Questions and answers on an antibody against an acyl carrier protein

The target is an acyl carrier protein from Streptomyces, or perhaps one domain of it. Such proteins carry growing acyl chains on a prosthetic group attached to a serine. The binder is an antibody Fv with a heavy chain (HC) and a light chain (LC), each numbered sequentially from its first residue.

Target sequence: MAVLSDELVECLIQGLGVPPDTIAPDATFEDLGLDSLALLELTVIYQEKTGYEPTGITPQSTLLEASTALQAHDDPAGAAPPLAKGTP

Starting design, HC then LC: VH: EVQLVESGGGVVQPGRSLRLSCAASGFTFSDYVMHWVRQAPGKGPEWVAVIFTGYANTHSADSVKGRFTISRDNSFNTLYLQMNSLGPEDTAVYYCARILYDPEREKYSEIFDFWGQGTLVTVSS VL: QSVLTQPPSVSGAPGQRVTISCTGSSSNIGSFFSVHWYQQLPGRAPKLLIFDDDERPSGVPDRFSGSKSGTSASLAITGLQTEDEAYYYCQSLDLSLIAGVFGGGTKVTVL

Backbone model:
Amino acid sequence: MAVLSDELVECLIQGLGVPPDTIAPDATFEDLGLDSLALLELTVIYQEKTGYEPTGITPQSTLLEASTALQAHDDPAGAAPPLAKGTP
Amino acid sequence: EVQLVESGGGVVQPGRSLRLSCAASGFTFSDYVMHWVRQAPGKGPEWVAVIFTGYANTHSADSVKGRFTISRDNSFNTLYLQMNSLGPEDTAVYYCARILYDPEREKYSEIFDFWGQGTLVTVSS
Amino acid sequence: QSVLTQPPSVSGAPGQRVTISCTGSSSNIGSFFSVHWYQQLPGRAPKLLIFDDDERPSGVPDRFSGSKSGTSASLAITGLQTEDEAYYYCQSLDLSLIAGVFGGGTKVTVL
Repeated sequence: MAVLSDELVECLIQGLGVPPDTIAPDATFEDLGLDSLALLELTVIYQEKTGYEPTGITPQSTLLEASTALQAHDDPAGAAPPLAKGTP
Repeated sequence: EVQLVESGGGVVQPGRSLRLSCAASGFTFSDYVMHWVRQAPGKGPEWVAVIFTGYANTHSADSVKGRFTISRDNSFNTLYLQMNSLGPEDTAVYYCARILYDPEREKYSEIFDFWGQGTLVTVSS
Repeated sequence: QSVLTQPPSVSGAPGQRVTISCTGSSSNIGSFFSVHWYQQLPGRAPKLLIFDDDERPSGVPDRFSGSKSGTSASLAITGLQTEDEAYYYCQSLDLSLIAGVFGGGTKVTVL
């Protein structure tokens, strides 16, 4: 069962000032009102907080999808998913 | 009338430091994300650093990380670039540039809608 | 060096059409980020020419137009005039570099 990344949610709330009551797993970054520059700022904040390069995040990603991508990327020991032949 | 005026460029020896300033007028400076962008002779622009609004988060290009620091003083409408450990590869015209902001929608785009005239930095022995 | 690739030069006679290509990758133009274009006259700072792929700021003539497809973008200048002789740069956001990236520039020469 996938869960929201605590680090991502903290970056959204504390780093960008996103209202906590708008945080939901199925909300997209666009739904939160984040434009491309805000998404870029989010990736800067996340990288500085965690030390990991954020990859696989788009404006159309849900917070849950983004959390899953970040947690897989940030966990070098556990996240060897079966390599997809390409994402759709 | 929007204006961005850079200053502080000059000729310096390798290993030295230089501090650039950019005086902003004609807009609400604190509302705008600001950049330094440089252009080496005969080359295209290369972004150097960004400073965001609000919490004033910053980000720098890998080529200058650890050596250059972007900062701003919103009470004096001034953007700064502190450049340390300068080398010949840093020779360029340095531009202050602002990011397009739509105040009605509180929305940004990665569009450099105004650039200053630039200030030349030459690193030469 | 330049993340976005442009031809170093193009030329045309007055009244002709020229195009400038801008080739990127999936981390920038291919990530659905908009492409912006800047004109730089000799000795001057760059000036915004086209934004959001195909939008013109006030004061930019309609003979300038932009388009984007896949990982590439194109700037077209129709009715070429002597005053169009300049360098032209494309720009997009790049998620891998966490930055805006520019093309190396294309010199337009009016024959």

The starting design sits over a helical stretch of the target that runs from Ser36 to Val44, using both chains. On the HC, Val33, Phe52, Tyr108 and Glu110 all pack on the target's Leu37, and Phe52 also reaches Leu40 and Glu41. HC Asn57 hydrogen-bonds to Glu41, HC Tyr55 packs on Gly15, and HC His59 packs on Val44. On the LC, Phe33 covers Ser36, Leu93 covers Leu40, and Ile98 covers Leu40 and Thr43. Structures and verdicts alike are computed: they reflect predicted interface quality, and no experiment stands behind them. Each design below is compared with the parent, the best design so far.

Q: HC Y55R/N57F/H59G changes three neighbours in CDR-H2. In the parent, Tyr55 packs on the target's Gly15, Asn57 hydrogen-bonds to Glu41, and His59 packs on Val44. Does this push the predicted affinity up or down?

A: Down, by prediction, so the parent stays. The model finds no placement of the new side chains that can be trusted. Part of the cost may be that phenylalanine cannot replace asparagine's hydrogen bond to Glu41, but the three mutations are not separated.

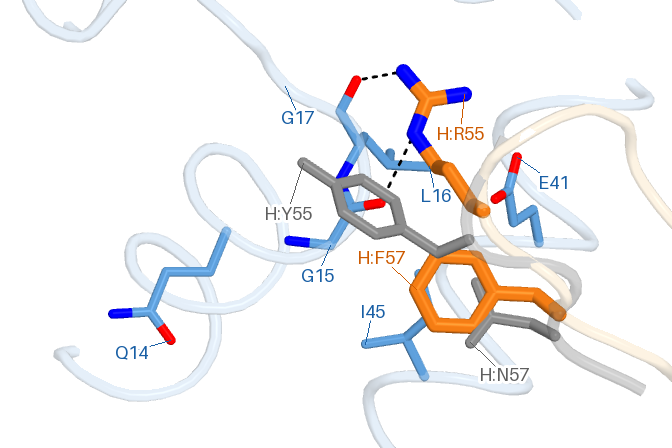
HC Y55R and N57F near the target's Gly15, Leu16, Glu41 and Ile45, with the old side chains in gray, the new ones in orange and the target's residues in blue. Each close-up shows one of several predicted models, with close polar atoms joined by dashes; the text follows the consensus of the predictions, so the two can differ.

Q: HC F52L/LC A99S trims a large ring in CDR-H2 and adds a hydroxyl in CDR-L3. Phe52 packs on the target's Leu37, Leu40 and Glu41, while Ala99 only grazes Leu40. If adopted, would the pair be worth keeping for binding?

A: No, binding is predicted to decline, and the parent is unchanged. Again the new contacts cannot be read with confidence. Leucine is smaller than phenylalanine and probably covers less of the target here, though the serine may also contribute.

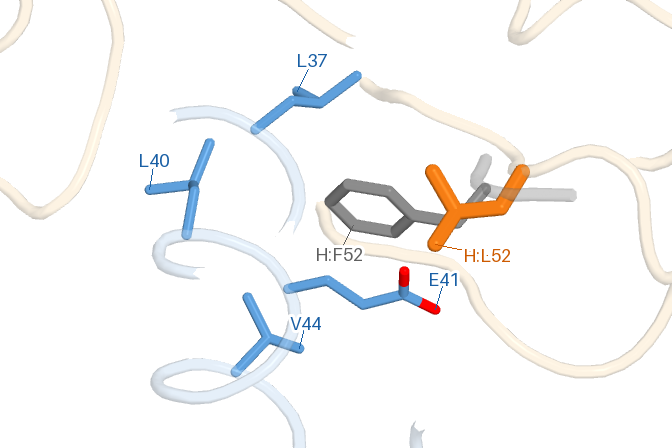
HC F52L, with the variant laid onto the earlier design's pose, near the target's Leu37, Leu40, Glu41 and Val44.

Q: HC H59F/Y108N and LC A99Y touch three loops at once. His59 packs on the target's Val44, Tyr108 packs on Leu37, and Ala99 has only a slight contact with Leu40. Is this variant predicted to bind more strongly?

A: No, it appears to bind more weakly, so the parent carries on. No reliable pose shows where the new residues go. Asparagine is small and polar, so it likely makes a poor substitute for tyrosine against Leu37, but the other two mutations could share the blame.

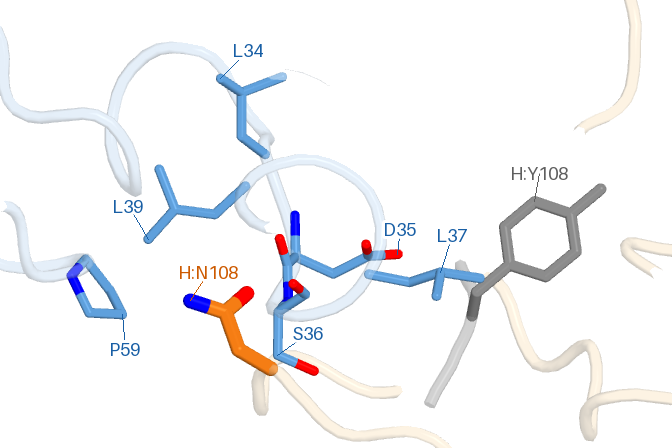
HC Y108N, with the variant laid onto the earlier design's pose, near the target's Asp35, Ser36, Leu37 and Leu39.

Q: HC E110Q/LC L95M makes two conservative swaps in the third loops. Glu110 packs on the target's Leu37, and Leu95 makes a marginal contact with Ile57. Does the pair raise, lower or preserve predicted binding?

A: It lowers it, and the parent remains. The variant's pose is too uncertain to show new contacts, and the old ones do not explain why such mild changes should cost anything.

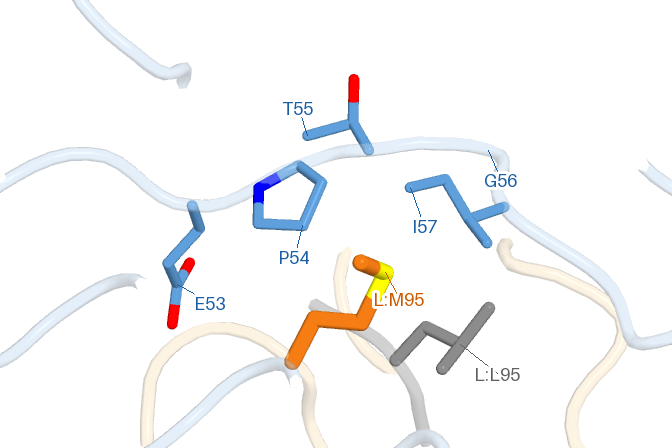
LC L95M near the target's Glu53, Pro54, Thr55 and Ile57.

Q: HC L100R/I111G alters two CDR-H3 residues, neither of which has a lasting contact with the target in the parent. Up or down for predicted affinity?

A: Up, according to the prediction, and this design becomes the new parent. Arg100 and Gly111 make no lasting contact either. Elsewhere, LC Phe32 now packs on the target's Ser36. The effect may be an indirect one through the shape of the loop, but the contacts do not settle that or say which mutation matters.

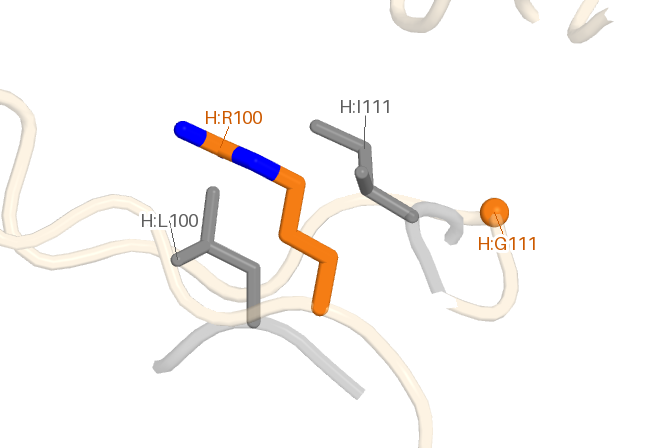
HC L100R and I111G, with no target residue close enough to be drawn.

Q: HC T58L/LC F33H is made on that new parent. Thr58 lightly touches the target's Val44 and Glu48, and Phe33 packs on Ser36. Would it be worth adopting for binding?

A: No, binding is predicted to fall sharply, and the parent is kept. The pose shifts: Leu58 only brushes Val44, His33 holds no lasting contact, and HC Phe52 now packs on Val44. Histidine is smaller and more polar than phenylalanine, which may be why the Ser36 contact is lost, though T58L is not ruled out as a cause.

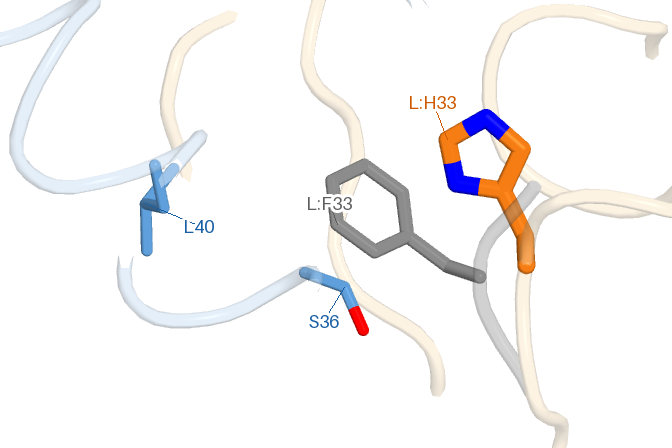
LC F33H near the target's Ser36 and Leu40.

Q: HC F52R/LC L97F puts a positive charge where Phe52 packs on the target's Leu37, Leu40 and Glu41. Leu97 has no lasting contact. Is this variant predicted to bind more strongly?

A: No, it appears weaker, and the parent stands. Arg52 does form salt bridges with Asp35 and Glu41 and packs on Ala38, but the whole pose is different, and Phe97 still touches nothing for long. The new charge pairs probably do not repay the lost packing on the two leucines.

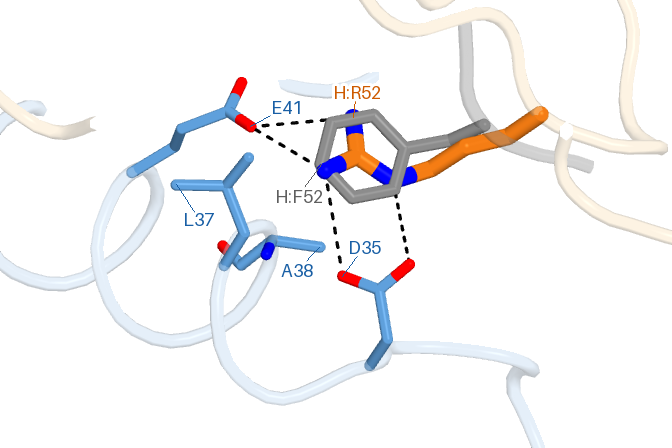
HC F52R, with the old binder laid onto the new pose, near the target's Asp35, Leu37, Ala38 and Glu41.

Q: LC F32W/F33M changes two adjacent aromatics in CDR-L1. Phe32 packs on the target's Ser36, Leu39, Thr58 and Pro59, and Phe33 packs on Ser36. Does this raise, lower or preserve predicted binding?

A: It lowers it by a wide margin, so the parent is retained. Trp32 keeps only Thr58, Met33 moves to Pro59, and LC Leu95 picks up Leu40. Tryptophan's greater bulk may not fit the space phenylalanine fills, but the two mutations cannot be told apart.

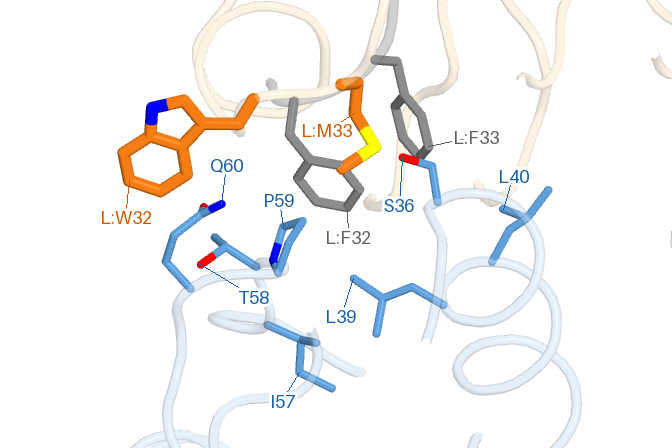
LC F32W and F33M near the target's Ser36, Leu39, Thr58 and Pro59.

Q: HC F52Y/T53R and LC L93G combine two CDR-H2 mutations with one in CDR-L3. Phe52 packs on the target's Leu37, Leu40 and Glu41, Thr53 just reaches Glu41, and Leu93 packs on Leu40. Up or down?

A: Down, and strongly, in the prediction; the parent does not change. The new side chains have no dependable placement. Glycine has no side chain to cover Leu40, which is one plausible loss among three mutations.

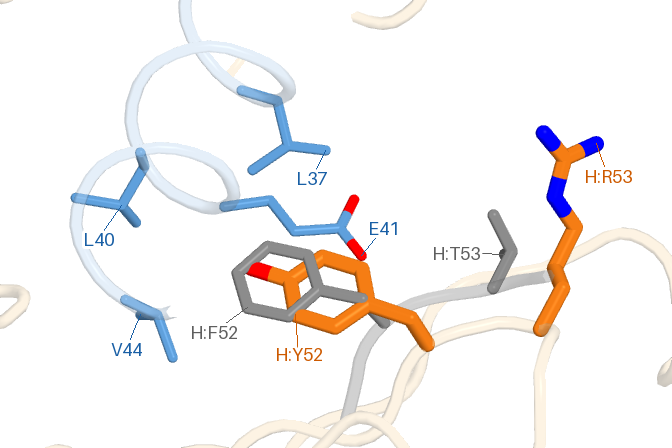
HC F52Y and T53R, with the variant laid onto the earlier design's pose, near the target's Leu37, Leu40, Glu41 and Val44.

Q: LC F33M/I98V shortens or reshapes two greasy side chains. Phe33 packs on the target's Ser36, and Ile98 packs on Leu40, Thr43 and Val44. Is the pair worth keeping for binding?

A: No, a large decline is predicted, and the parent holds. Met33 packs on Ser36 and Pro59, but Val98 keeps only Leu40. LC Phe32 trades Ser36 and Leu39 for Gln60, LC Leu93 gains Ser36, LC Leu95 gains Leu39, and HC Asn57 loses Ile45. Valine is smaller than isoleucine and may simply reach less, though F33M clouds the reading.

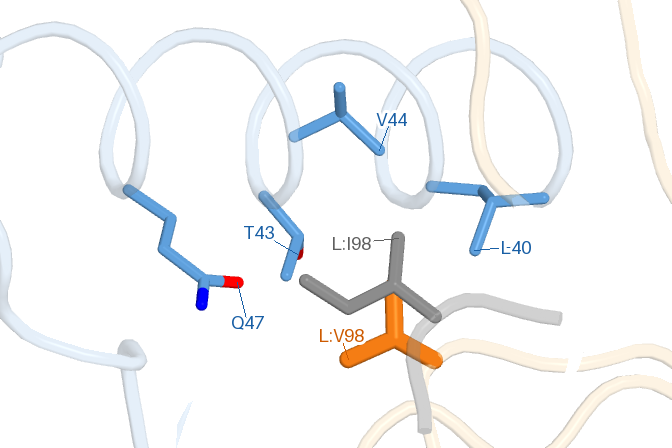
LC I98V near the target's Leu40, Thr43, Val44 and Gln47.

Q: HC F52Y/LC G100A pairs a tyrosine at position 52 with a small change in CDR-L3. Phe52 packs on the target's Leu37, Leu40 and Glu41, and Gly100 has no lasting contact. Is stronger binding predicted?

A: No, much weaker binding is predicted, and the parent continues. There is no trustworthy view of the new contacts. Tyrosine's extra hydroxyl may sit poorly against the leucines, but G100A could also matter.

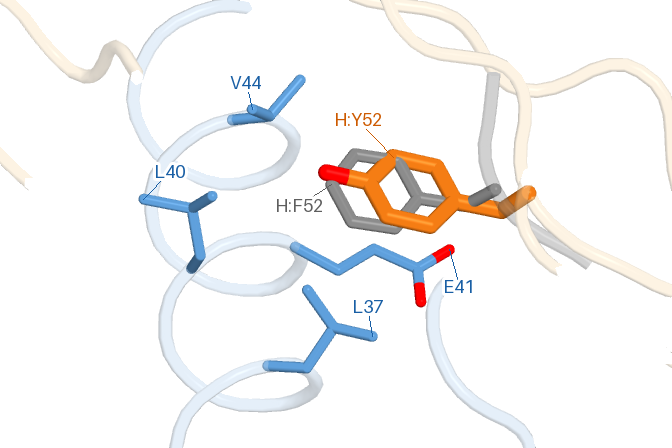
HC F52Y, with the variant laid onto the earlier design's pose, near the target's Leu37, Leu40, Glu41 and Val44.

Q: HC T58I and LC F32Y/L93S are made together. Thr58 lightly touches the target's Val44 and Glu48, Phe32 packs on Ser36, Leu39, Thr58 and Pro59, and Leu93 packs on Leu40. Does predicted binding rise, fall or hold?

A: It falls, and the parent stays in place. Ile58 and Tyr32 keep the contacts of the residues they replace, and HC Glu110 gains a hydrogen bond to the backbone of Leu37. However, Ser93 loses Leu40, and LC Phe33 lets go of Ser36. Serine is small and polar, so the lost packing on Leu40 is a likely contributor.

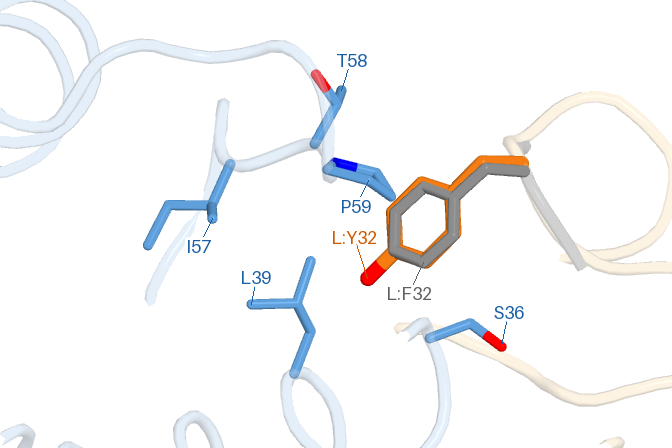
LC F32Y near the target's Ser36, Leu39, Thr58 and Pro59.

Q: HC R100L and LC S96H/I98K restore the starting leucine in CDR-H3 and change two CDR-L3 residues. Arg100 has no lasting contact, Ser96 barely meets the target's Glu53, and Ile98 packs on Leu40, Thr43 and Val44. Up or down?

A: Up, the prediction says, and this design becomes the parent. Lys98 keeps all three packing contacts and adds a hydrogen bond to Gln47 and a salt bridge with Glu53. His96 also hydrogen-bonds to Glu53, while Leu100 touches nothing lasting. There are losses too: HC Val33 leaves Leu37, and HC Phe52 leaves Leu37 and Leu40. Lysine's positive charge suits the acidic Glu53, which probably helps, though no mutation is tested alone.

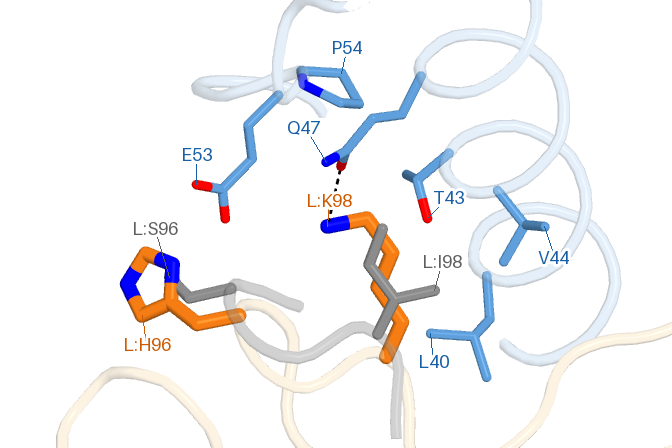
LC I98K and S96H near the target's Leu40, Val44, Gln47 and Glu53.

Q: HC G54P/I99T, built on that parent, changes one residue without lasting target contact, Gly54, and one that packs on the target's Leu37, Ile99. Would it be worth keeping for binding?

A: Yes, binding is predicted to improve, and this is now the parent. Pro54 still makes no lasting contact and Thr99 only skims Leu37. Around them, HC Val33 packs on Leu37 again, HC Lys107 packs on Asp35, and the backbone of HC Tyr108 hydrogen-bonds to Asp35. Threonine's smaller size may let the neighbouring residues settle closer, but the role of G54P is unresolved.

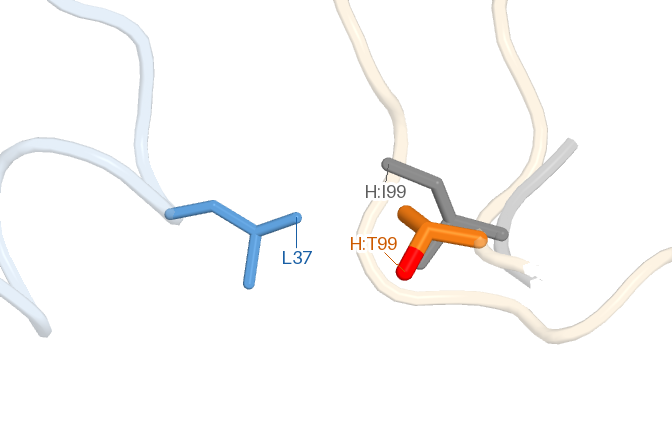
HC I99T near the target's Leu37.

Q: HC A56G/LC D53N alters two residues that have no lasting contact with the target. Is the variant predicted to bind more strongly?

A: No, it appears comparable, and the parent is not replaced. Gly56 and Asn53 make no lasting contact either, which fits a change that goes largely unnoticed at the interface.

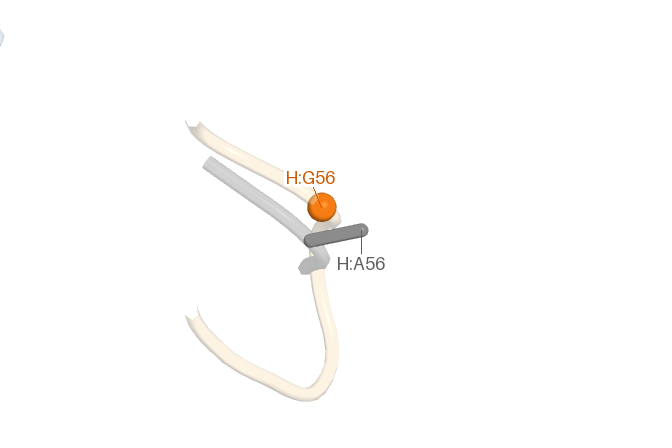
HC A56G, with no target residue close enough to be drawn.

Q: Which design is the overall best?

A: It is the parent that came from HC G54P/I99T. It differs from the start by HC G54P, I99T and I111G and LC S96H and I98K, and it is predicted to bind far better than the starting design, with moderate confidence in its modelled interface.

Best design, HC then LC: VH: EVQLVESGGGVVQPGRSLRLSCAASGFTFSDYVMHWVRQAPGKGPEWVAVIFTPYANTHSADSVKGRFTISRDNSFNTLYLQMNSLGPEDTAVYYCARTLYDPEREKYSEGFDFWGQGTLVTVSS VL: QSVLTQPPSVSGAPGQRVTISCTGSSSNIGSFFSVHWYQQLPGRAPKLLIFDDDERPSGVPDRFSGSKSGTSASLAITGLQTEDEAYYYCQSLDLHLKAGVFGGGTKVTVL

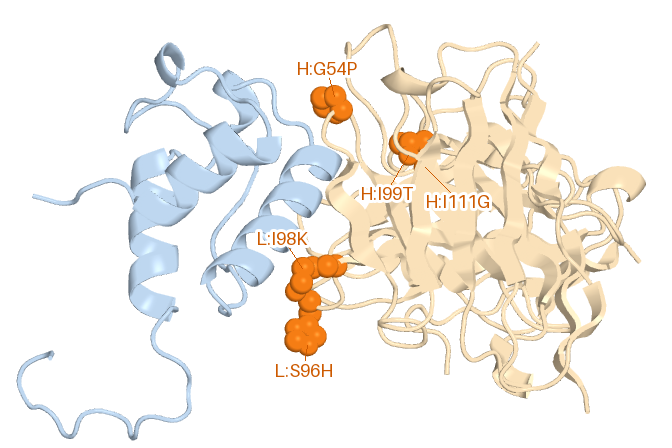
The whole final complex, with the target in pale blue, the binder in pale orange and the side chains that differ from the start as orange spheres.

Q: What does this target want from a binder?

A: The predictions favor greasy and aromatic side chains over the helix from Ser36 to Val44, with polar or positive groups at its acidic edges. At HC 52, phenylalanine is the residue to keep: designs with leucine, arginine or tyrosine there all fare worse, though each carries other mutations. LC 32 and 33 also favor phenylalanine, since tryptophan or tyrosine at 32 and histidine or methionine at 33 appear only in losing designs. LC 93 seems to want a side chain that can pack, as glycine and serine both accompany losses. At LC 98, lysine looks better than isoleucine and valine looks doubtful; in the best design it packs on Leu40, Thr43 and Val44 and hydrogen-bonds to Gln47, while LC His96 hydrogen-bonds to Glu53. HC Asn57 is worth keeping for its hydrogen bonds to Glu41 and the backbone of Gly15, and HC Tyr108 for its packing on Leu37. What to avoid, then, is trading packing on the leucines for charge alone, as with arginine at HC 52, or shrinking the side chains that cover them. Residues away from the target can still matter, as the CDR-H3 changes suggest, but because nearly every mutation came with another, these remain leanings and not rules.